Q: The target is an Hfq-related RNA-binding protein from an unclassified Chamaesiphon.

Target sequence: MSELDVNLPSTRQTQGSIKDKIEVSIKLLTGDVFVGRIVWQDPQCLFFTDTNDRKTLISRRAIAYIQYQ

Starting antibody Fv sequences: VH: EVKLVESGGGLVKPGGSLKLSCAASGFTFSDYWMSWVRQSPEKRLEWVAEVNGKGNKKYYPDTVTGRFTISRDNAKNILYLEMSSLRSEDTAMYYCTREDTDPTGQDFIEYWGQGTLVTVSA VL: DILLTQSPASLSASVGETVTITCRASENVYFFLAWYQQKQGKSPQLLVYNSNKLAEGVPSRFSGSGSDTQFSLKINTLQPEDFGTYYCQHGIRDPPTFGGGTKLEIK

Structure prediction before any mutation:
Amino acid sequence: MSELDVNLPSTRQTQGSIKDKIEVSIKLLTGDVFVGRIVWQDPQCLFFTDTNDRKTLISRRAIAYIQYQ
Amino acid sequence: EVKLVESGGGLVKPGGSLKLSCAASGFTFSDYWMSWVRQSPEKRLEWVAEVNGKGNKKYYPDTVTGRFTISRDNAKNILYLEMSSLRSEDTAMYYCTREDTDPTGQDFIEYWGQGTLVTVSA
Amino acid sequence: DILLTQSPASLSASVGETVTITCRASENVYFFLAWYQQKQGKSPQLLVYNSNKLAEGVPSRFSGSGSDTQFSLKINTLQPEDFGTYYCQHGIRDPPTFGGGTKLEIK
Repeated sequence: MSELDVNLPSTRQTQGSIKDKIEVSIKLLTGDVFVGRIVWQDPQCLFFTDTNDRKTLISRRAIAYIQYQ
Repeated sequence: EVKLVESGGGLVKPGGSLKLSCAASGFTFSDYWMSWVRQSPEKRLEWVAEVNGKGNKKYYPDTVTGRFTISRDNAKNILYLEMSSLRSEDTAMYYCTREDTDPTGQDFIEYWGQGTLVTVSA
Repeated sequence: DILLTQSPASLSASVGETVTITCRASENVYFFLAWYQQKQGKSPQLLVYNSNKLAEGVPSRFSGSGSDTQFSLKINTLQPEDFGTYYCQHGIRDPPTFGGGTKLEIK
């Protein structure tokens, strides 16, 4: 599957958080924590920027959970 | 049918004030970010304000910060732009716009009003 | 701010020709570029979003392409109703900025 499934609640929630510029906390399976916002998404990744404007492309497979503020 | 109708434009002297209105219909107004985009006499387009659906998040470029205020009345389905300390470079056609975001997160403008002309001249 | 540079600034072409308009971004905007058409005396209308996705009702003779910093809008088999001014716009972050426009005149 190479396209986002727009009927998934998770896709819609992430889309809404991007539009509304919601701060999130992303915990990776490595234990790393990222605080900032999701700038865009595709089927494989989330593009993320932190409060210092540091940009990170995060693989969805590496995510343990996302906390929405 | 989505419809956006601007009003309130006119001729004003430098340093003056003006309030634009945009009547919206054909969609659930409070679900969408709304914005104002202006087009100069030289035909250049510039985004000048946006506001979220609830009306509590507002953003402006540096060119108008402190002088322009966007607001919305979700009960009446009206978007506003209050402009103060107007300058000659604010002369433009002002468009009311409805923003949309695709699933990947791209913002774009799906609907534009007809525009209302603001002329700032001595 | 991200600067969008369109070229050419103006272009004349005959009905039936194929034309290409370009937009270059000063920073990486990935696929987050939109194209708008503005006909004389009217407001802009969306043609393309996400670099290459046609808005509803847009004829298939229009196509967008490109990514990152280099983008193109192609119009195959020009029709009389295609003349006007075309603008690109990025939508990756605030402020969203527009290109300077390309005026397309039909010979």

A: All structures and binding effects here are computed predictions that experiments would have to confirm.

Q: Numbering each chain sequentially, what happens with heavy-chain Asp102 to Ser plus light-chain Asp94 to Glu?

A: Predicted binding is stronger, and this variant becomes the parent sequence. In CDR-H3, either side chain only grazes target Gln15. In CDR-L3, the longer Glu94 keeps the salt bridge to target Lys21, although heavy-chain Glu50 loses its own bridge to that lysine. The contacts do not reveal which change helps.

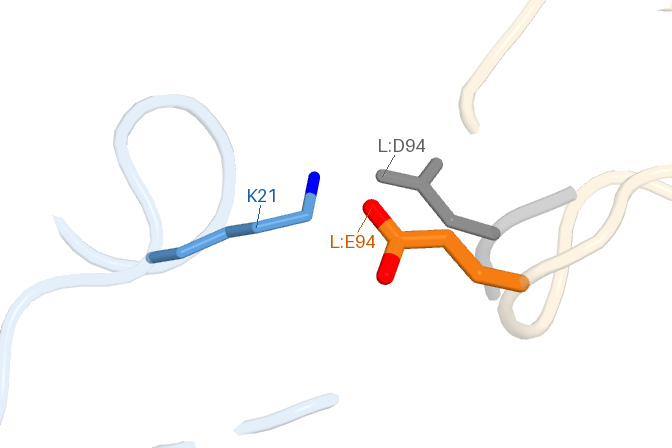
Light-chain Asp94 to Glu beside target Lys21, with the old side chain gray, the new one orange and the target blue. These views use one predicted model apiece and draw its polar contacts as dashes; only those that persist from model to model count as bonds in the text.

Q: What about light-chain Ile92 to Leu?

A: Predicted binding is about the same, so Ile stays. This CDR-L3 residue rests against target Trp40, whereas Leu only brushes target Val39 and Trp40, suggesting that close packing here matters little.

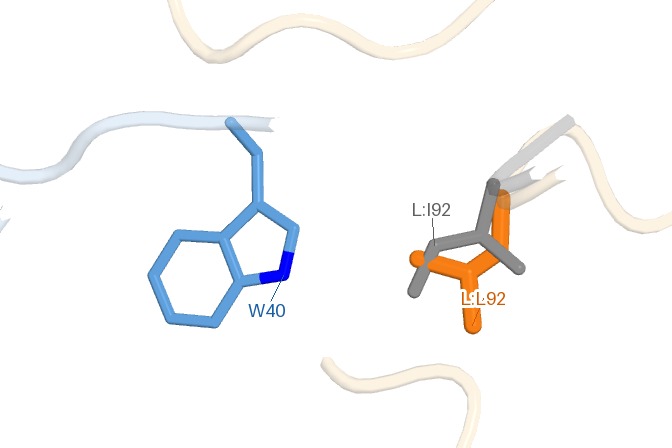
Light-chain Ile92 to Leu beside target Trp40.

Q: And light-chain Ser51 to Ala?

A: The change leaves predicted binding essentially unaltered and is not kept. Neither residue at this CDR-L2 position makes steady contact with the target.

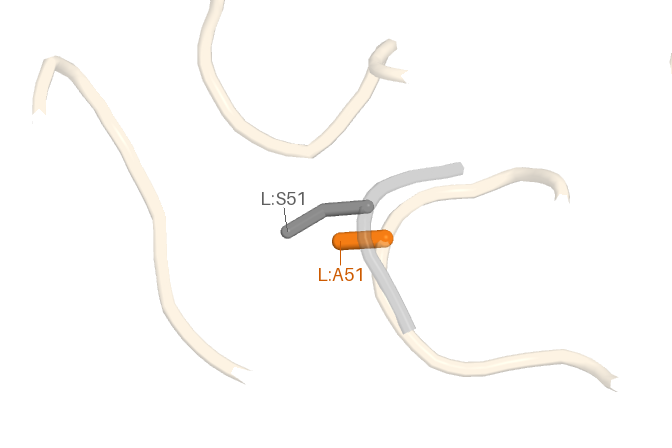
Light-chain Ser51 to Ala, with no target residue close enough to show.

Q: What does light-chain Phe32 to Met do?

A: It makes predicted binding stronger and joins the parent sequence. Both side chains pack against target Trp40 from CDR-L1. Flexible, sulfur-containing Met may fit the indole ring more comfortably than rigid Phe does.

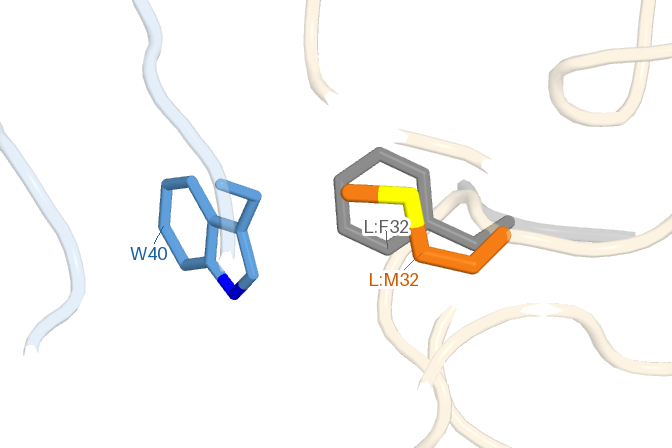
Light-chain Phe32 to Met next to target Trp40.

Q: How does heavy-chain Thr104 to Ile fare?

A: Predicted binding is weaker, so Thr remains. Both residues in this CDR-H3 position form a backbone-to-backbone hydrogen bond with target Gln41, leaving the loss unexplained by contacts. Ile may add branched, nonpolar bulk without gaining useful packing.

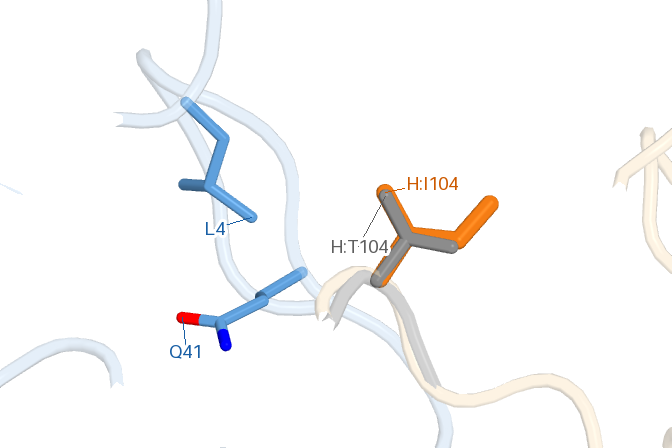
Heavy-chain Thr104 to Ile with target Leu4 and Gln41.

Q: What follows from heavy-chain Tyr59 to Leu?

A: There is little difference in predicted binding, and the parent sequence stands. Leu lies against target Lys21 as Tyr does, so this CDR-H2 contact appears not to require an aromatic ring.

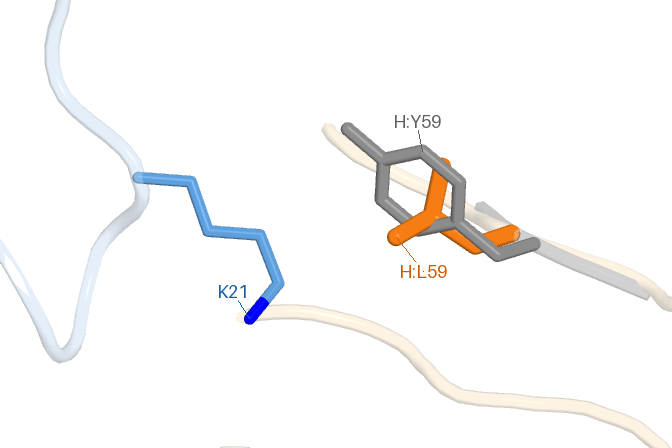
Heavy-chain Tyr59 to Leu beside target Lys21.

Q: Suppose heavy-chain Thr104 to Tyr comes with light-chain Tyr30 to Leu?

A: Predicted binding stays roughly level, and neither is kept. Tyr104 preserves the backbone bond to target Gln41, adds packing against target Leu4 and Asp42, and hydrogen-bonds to the Leu4 backbone. In CDR-L1, Leu30 retains contact with target Trp40 but loses target Phe47. A gain and a loss may cancel, though neither change is isolated.

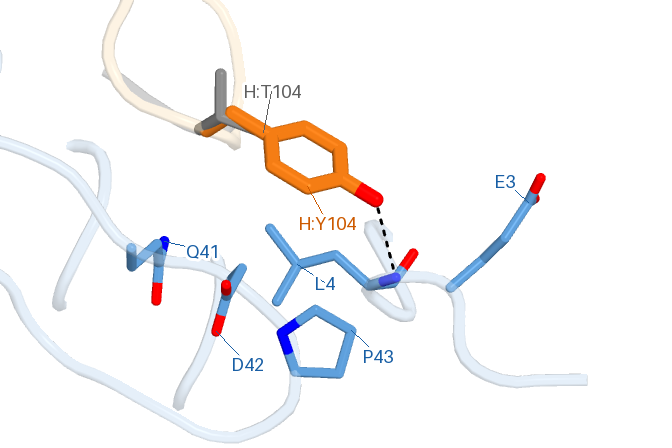
Heavy-chain Thr104 to Tyr among target Glu3, Leu4, Gln41, Asp42 and Pro43.

Q: And heavy-chain Thr104 to Gln?

A: This gives stronger predicted binding and is carried forward. Gln keeps the backbone bond to target Gln41 and adds packing against target Leu4. Reach may be what matters, since Gln and Tyr both engage Leu4, while the shorter, beta-branched Thr and Ile do not.

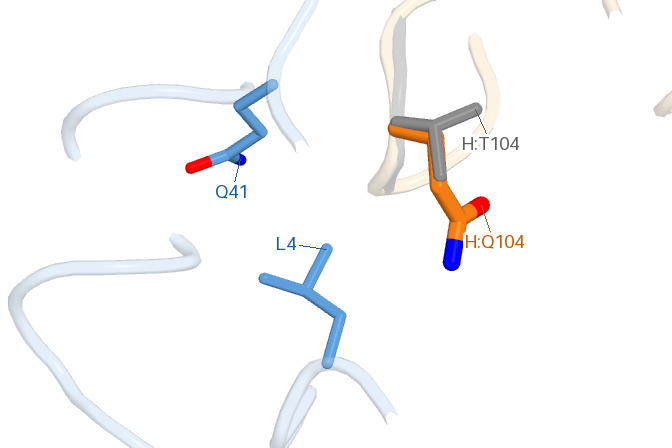
Heavy-chain Thr104 to Gln with target Leu4 and Gln41.

Q: What comes of light-chain Arg93 to Lys?

A: Predicted binding is much the same, so Arg is retained. This CDR-L3 arginine sits near the likewise positive target Lys55, while its replacement has no lasting target contact. Any repulsion relieved seems minor.

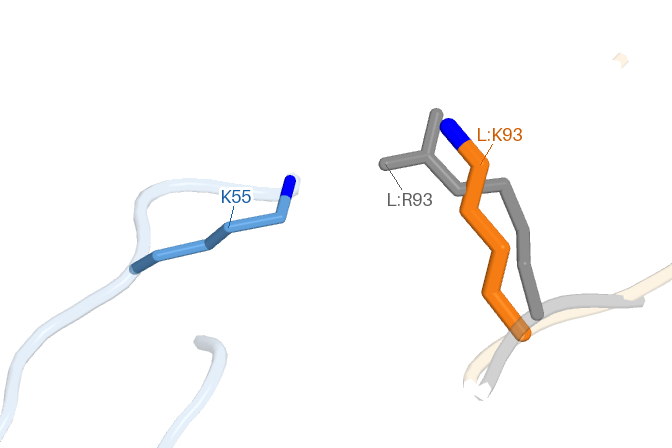
Light-chain Arg93 to Lys near target Lys55.

Q: How about heavy-chain Gly53 to Ser with heavy-chain Ser102 to Asp?

A: Together they make predicted binding weaker, and both are dropped. In CDR-H2, Ser53 lightly touches target Asp20, where Gly has no steady contact. Asp102, like Ser, skims target Gln15. Elsewhere, heavy-chain Trp33 and Lys57 lose hydrogen bonds to the backbones of target Lys19 and Asp20, respectively, and heavy-chain Tyr59 loses its packing against target Lys21.

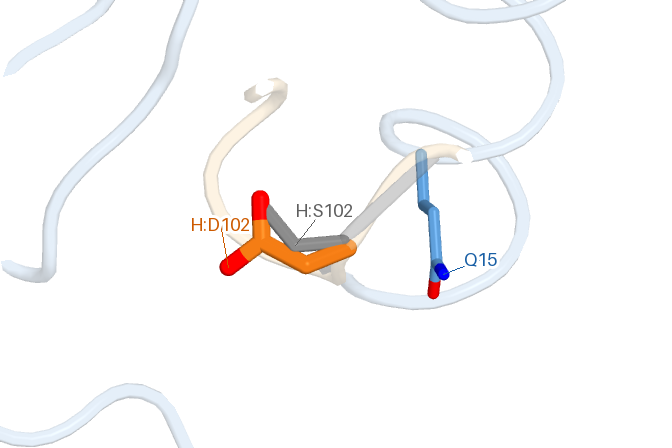
Heavy-chain Ser102 to Asp beside target Gln15.

Q: What if heavy-chain Gly53 to Ser is paired with light-chain Ile92 to Leu?

A: Predicted binding is comparable to that of the parent sequence, which stays. Ser53 makes no steady contact, and Leu92 adds a faint touch on target Trp40 to the one on Val39. The same heavy-chain Trp33, Lys57 and Tyr59 contacts disappear, which points to Asp102 as the likelier cause of the preceding loss. Its charge may be costly to hold near the interface without a partner.

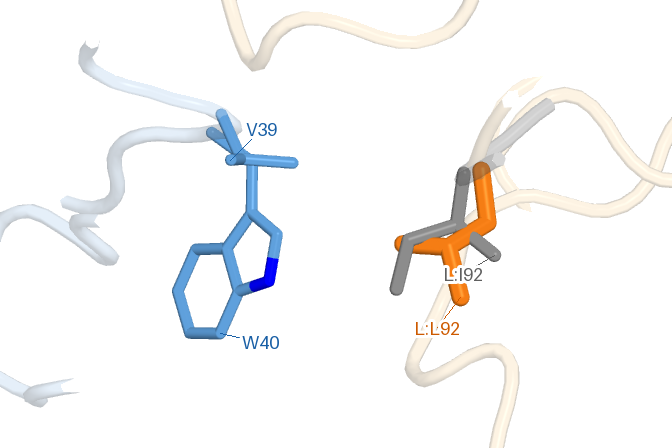
Light-chain Ile92 to Leu with target Val39 and Trp40.

Q: What is the effect of heavy-chain Tyr59 to Asp plus heavy-chain Gly105 to Ser?

A: Predicted binding is far weaker, and the variant is set aside. It has no reliable modelled placement, so its contacts are unknown. In the parent sequence, Tyr59 packs against target Lys21, and Gly105 in CDR-H3 just reaches target Ile18 and Val39. Asp may forfeit that packing, or Ser may crowd the loop.

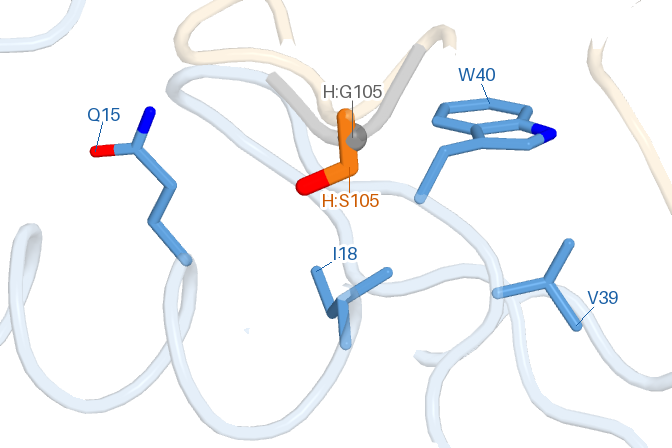
Heavy-chain Gly105 to Ser with target Gln15, Ile18, Val39 and Trp40.

Q: How do heavy-chain Asp107 to Gln, light-chain Lys53 to His and light-chain Ile92 to Leu fare together?

A: Predicted binding is stronger, and all three enter the parent sequence. In CDR-H3, Gln107 gives up Asp's salt bridge to target Lys21 and finds no steady replacement. Position 53 in CDR-L2 has no consistent target contact before or after, while Leu92 brushes target Trp40 as well as Val39. These contacts do not explain the gain. Leu92 looks neutral in earlier variants, hinting at the other changes or the combination.

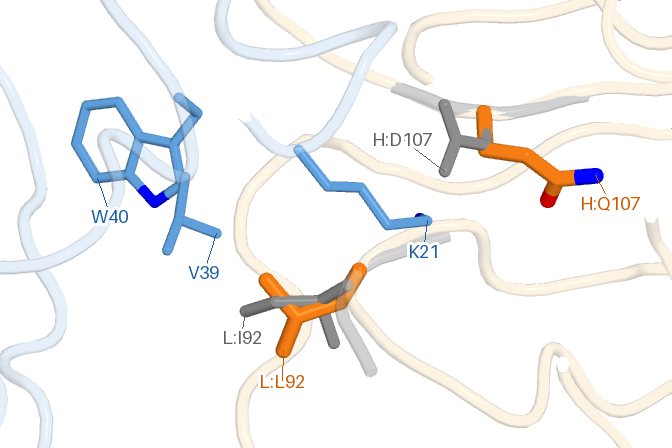
Light-chain Ile92 to Leu and heavy-chain Asp107 to Gln with target Lys21, Val39 and Trp40.

Q: And heavy-chain Asp31 to Met?

A: Predicted binding hardly moves, so Asp stays. This CDR-H1 position hydrogen-bonds to target Lys19 through its backbone, which either residue can supply.

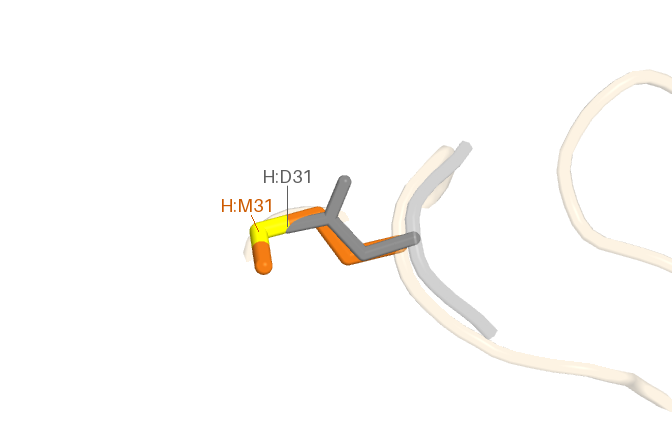
Heavy-chain Asp31 to Met, with no target residue near enough to draw.

Q: What happens with heavy-chain Pro103 to Ser?

A: Predicted binding becomes far weaker, and Pro is retained. Ser keeps this CDR-H3 position's backbone hydrogen bond to target Gln41 but loses the packing against target Val6 and Gln15. Heavy-chain Tyr59 and Gln104 also stop packing against target Lys21 and Leu4, respectively. The proline ring probably provides both a nonpolar surface and a restraint on loop shape.

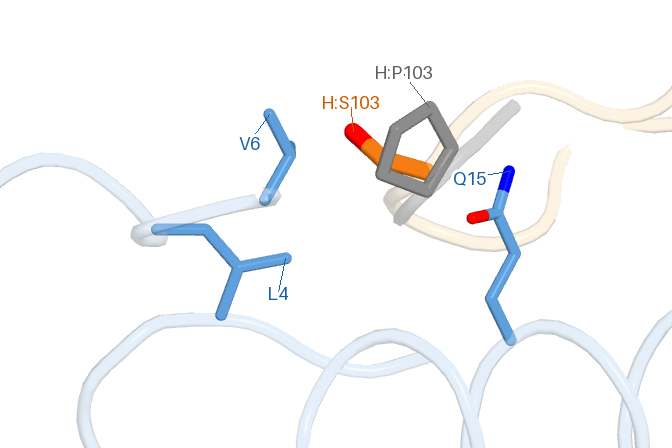
Heavy-chain Pro103 to Ser among target Leu4, Val6 and Gln15.

Q: What about heavy-chain Gly105 to Lys with light-chain Leu92 to Phe?

A: The pair gives far weaker predicted binding and is not adopted. The complex is too uncertain to assign contacts. Gly105 lies lightly against target Ile18 and Val39, and Leu92 against target Val39 and Trp40, so either larger replacement might lack room.

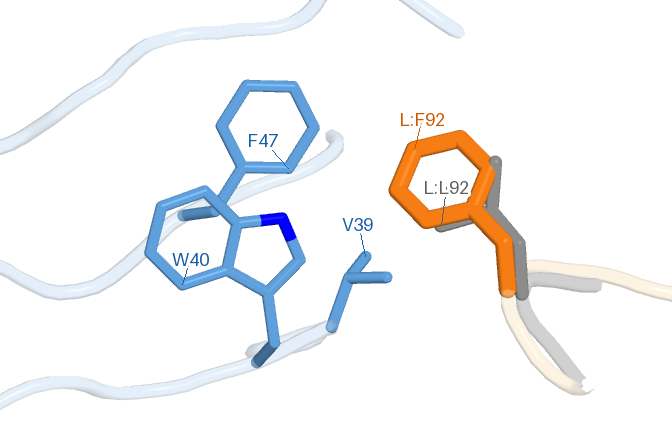
Light-chain Leu92 to Phe, overlaid on the parent sequence's pose, with target Val39, Trp40 and Phe47.

Q: And heavy-chain Pro103 to Asn, heavy-chain Gly105 to Ile and light-chain Phe31 to Met?

A: Predicted binding is far weaker here too, leaving the parent sequence in place. No dependable pose emerges. The changes remove the proline that meets target Val6 and Gln15, add bulk near target Ile18 and Val39, and replace a CDR-L1 ring that rests on target Trp40. Losing proline could suffice, judging by Ser103, but the effects cannot be separated.

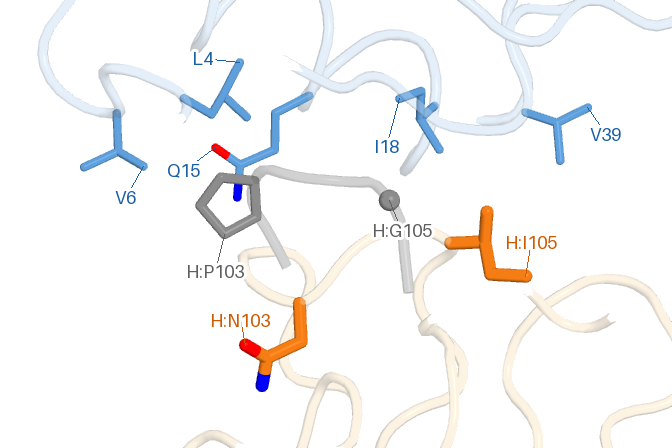
Heavy-chain Pro103 to Asn and Gly105 to Ile, overlaid on the parent sequence's pose, with target Leu4, Val6, Gln15, Ile18 and Val39.

Q: Which design is best overall?

A: It carries heavy-chain Ser102, Gln104 and Gln107 with light-chain Met32, His53, Leu92 and Glu94. Its predicted binding is far stronger than the starting design's, and its interface is modelled with confidence.

Final sequences: VH: EVKLVESGGGLVKPGGSLKLSCAASGFTFSDYWMSWVRQSPEKRLEWVAEVNGKGNKKYYPDTVTGRFTISRDNAKNILYLEMSSLRSEDTAMYYCTREDTSPQGQQFIEYWGQGTLVTVSA VL: DILLTQSPASLSASVGETVTITCRASENVYFMLAWYQQKQGKSPQLLVYNSNHLAEGVPSRFSGSGSDTQFSLKINTLQPEDFGTYYCQHGLREPPTFGGGTKLEIK

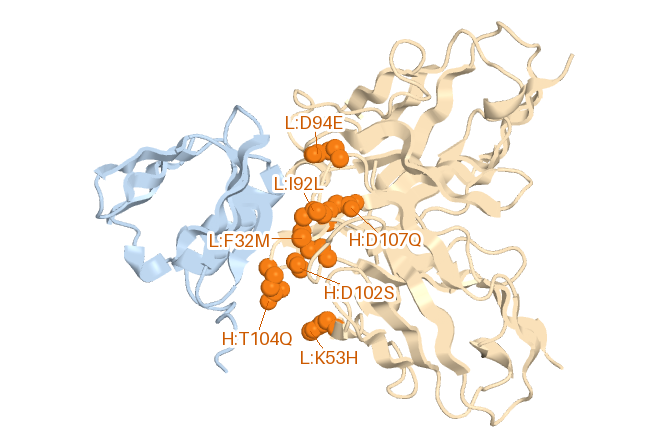
The whole final complex, with the target pale blue, the binder pale orange and side chains that differ from the start as orange spheres.

Q: What does this target want from a binder?

A: In CDR-H3, the predictions favor heavy-chain Pro103 against target Val6 and Gln15, backbone hydrogen bonds to target Gln41, and a side chain such as heavy-chain Gln104 that reaches target Leu4. Around target Trp40, they favor aromatic or flexible nonpolar residues: light-chain Tyr30, Phe31 and Met32.

The target's charged Lys19, Asp20 and Lys21 stretch takes packing from heavy-chain Trp33 and Tyr59, where Leu also serves, and hydrogen bonds from heavy-chain Trp33 and Lys57. Acidic heavy-chain Glu50 and light-chain Glu94 both pair with target Lys21 in the final model, and Glu94 also reaches target Arg37. Yet the favored design has neutral polar residues at heavy-chain 102 and 107, so not every possible salt bridge appears necessary.

The predictions argue against replacing heavy-chain Pro103 or putting Ile at heavy-chain 104. They also favor leaving heavy-chain Gly105 alone: every variant with a side chain there has far weaker predicted binding, although each carries other changes too.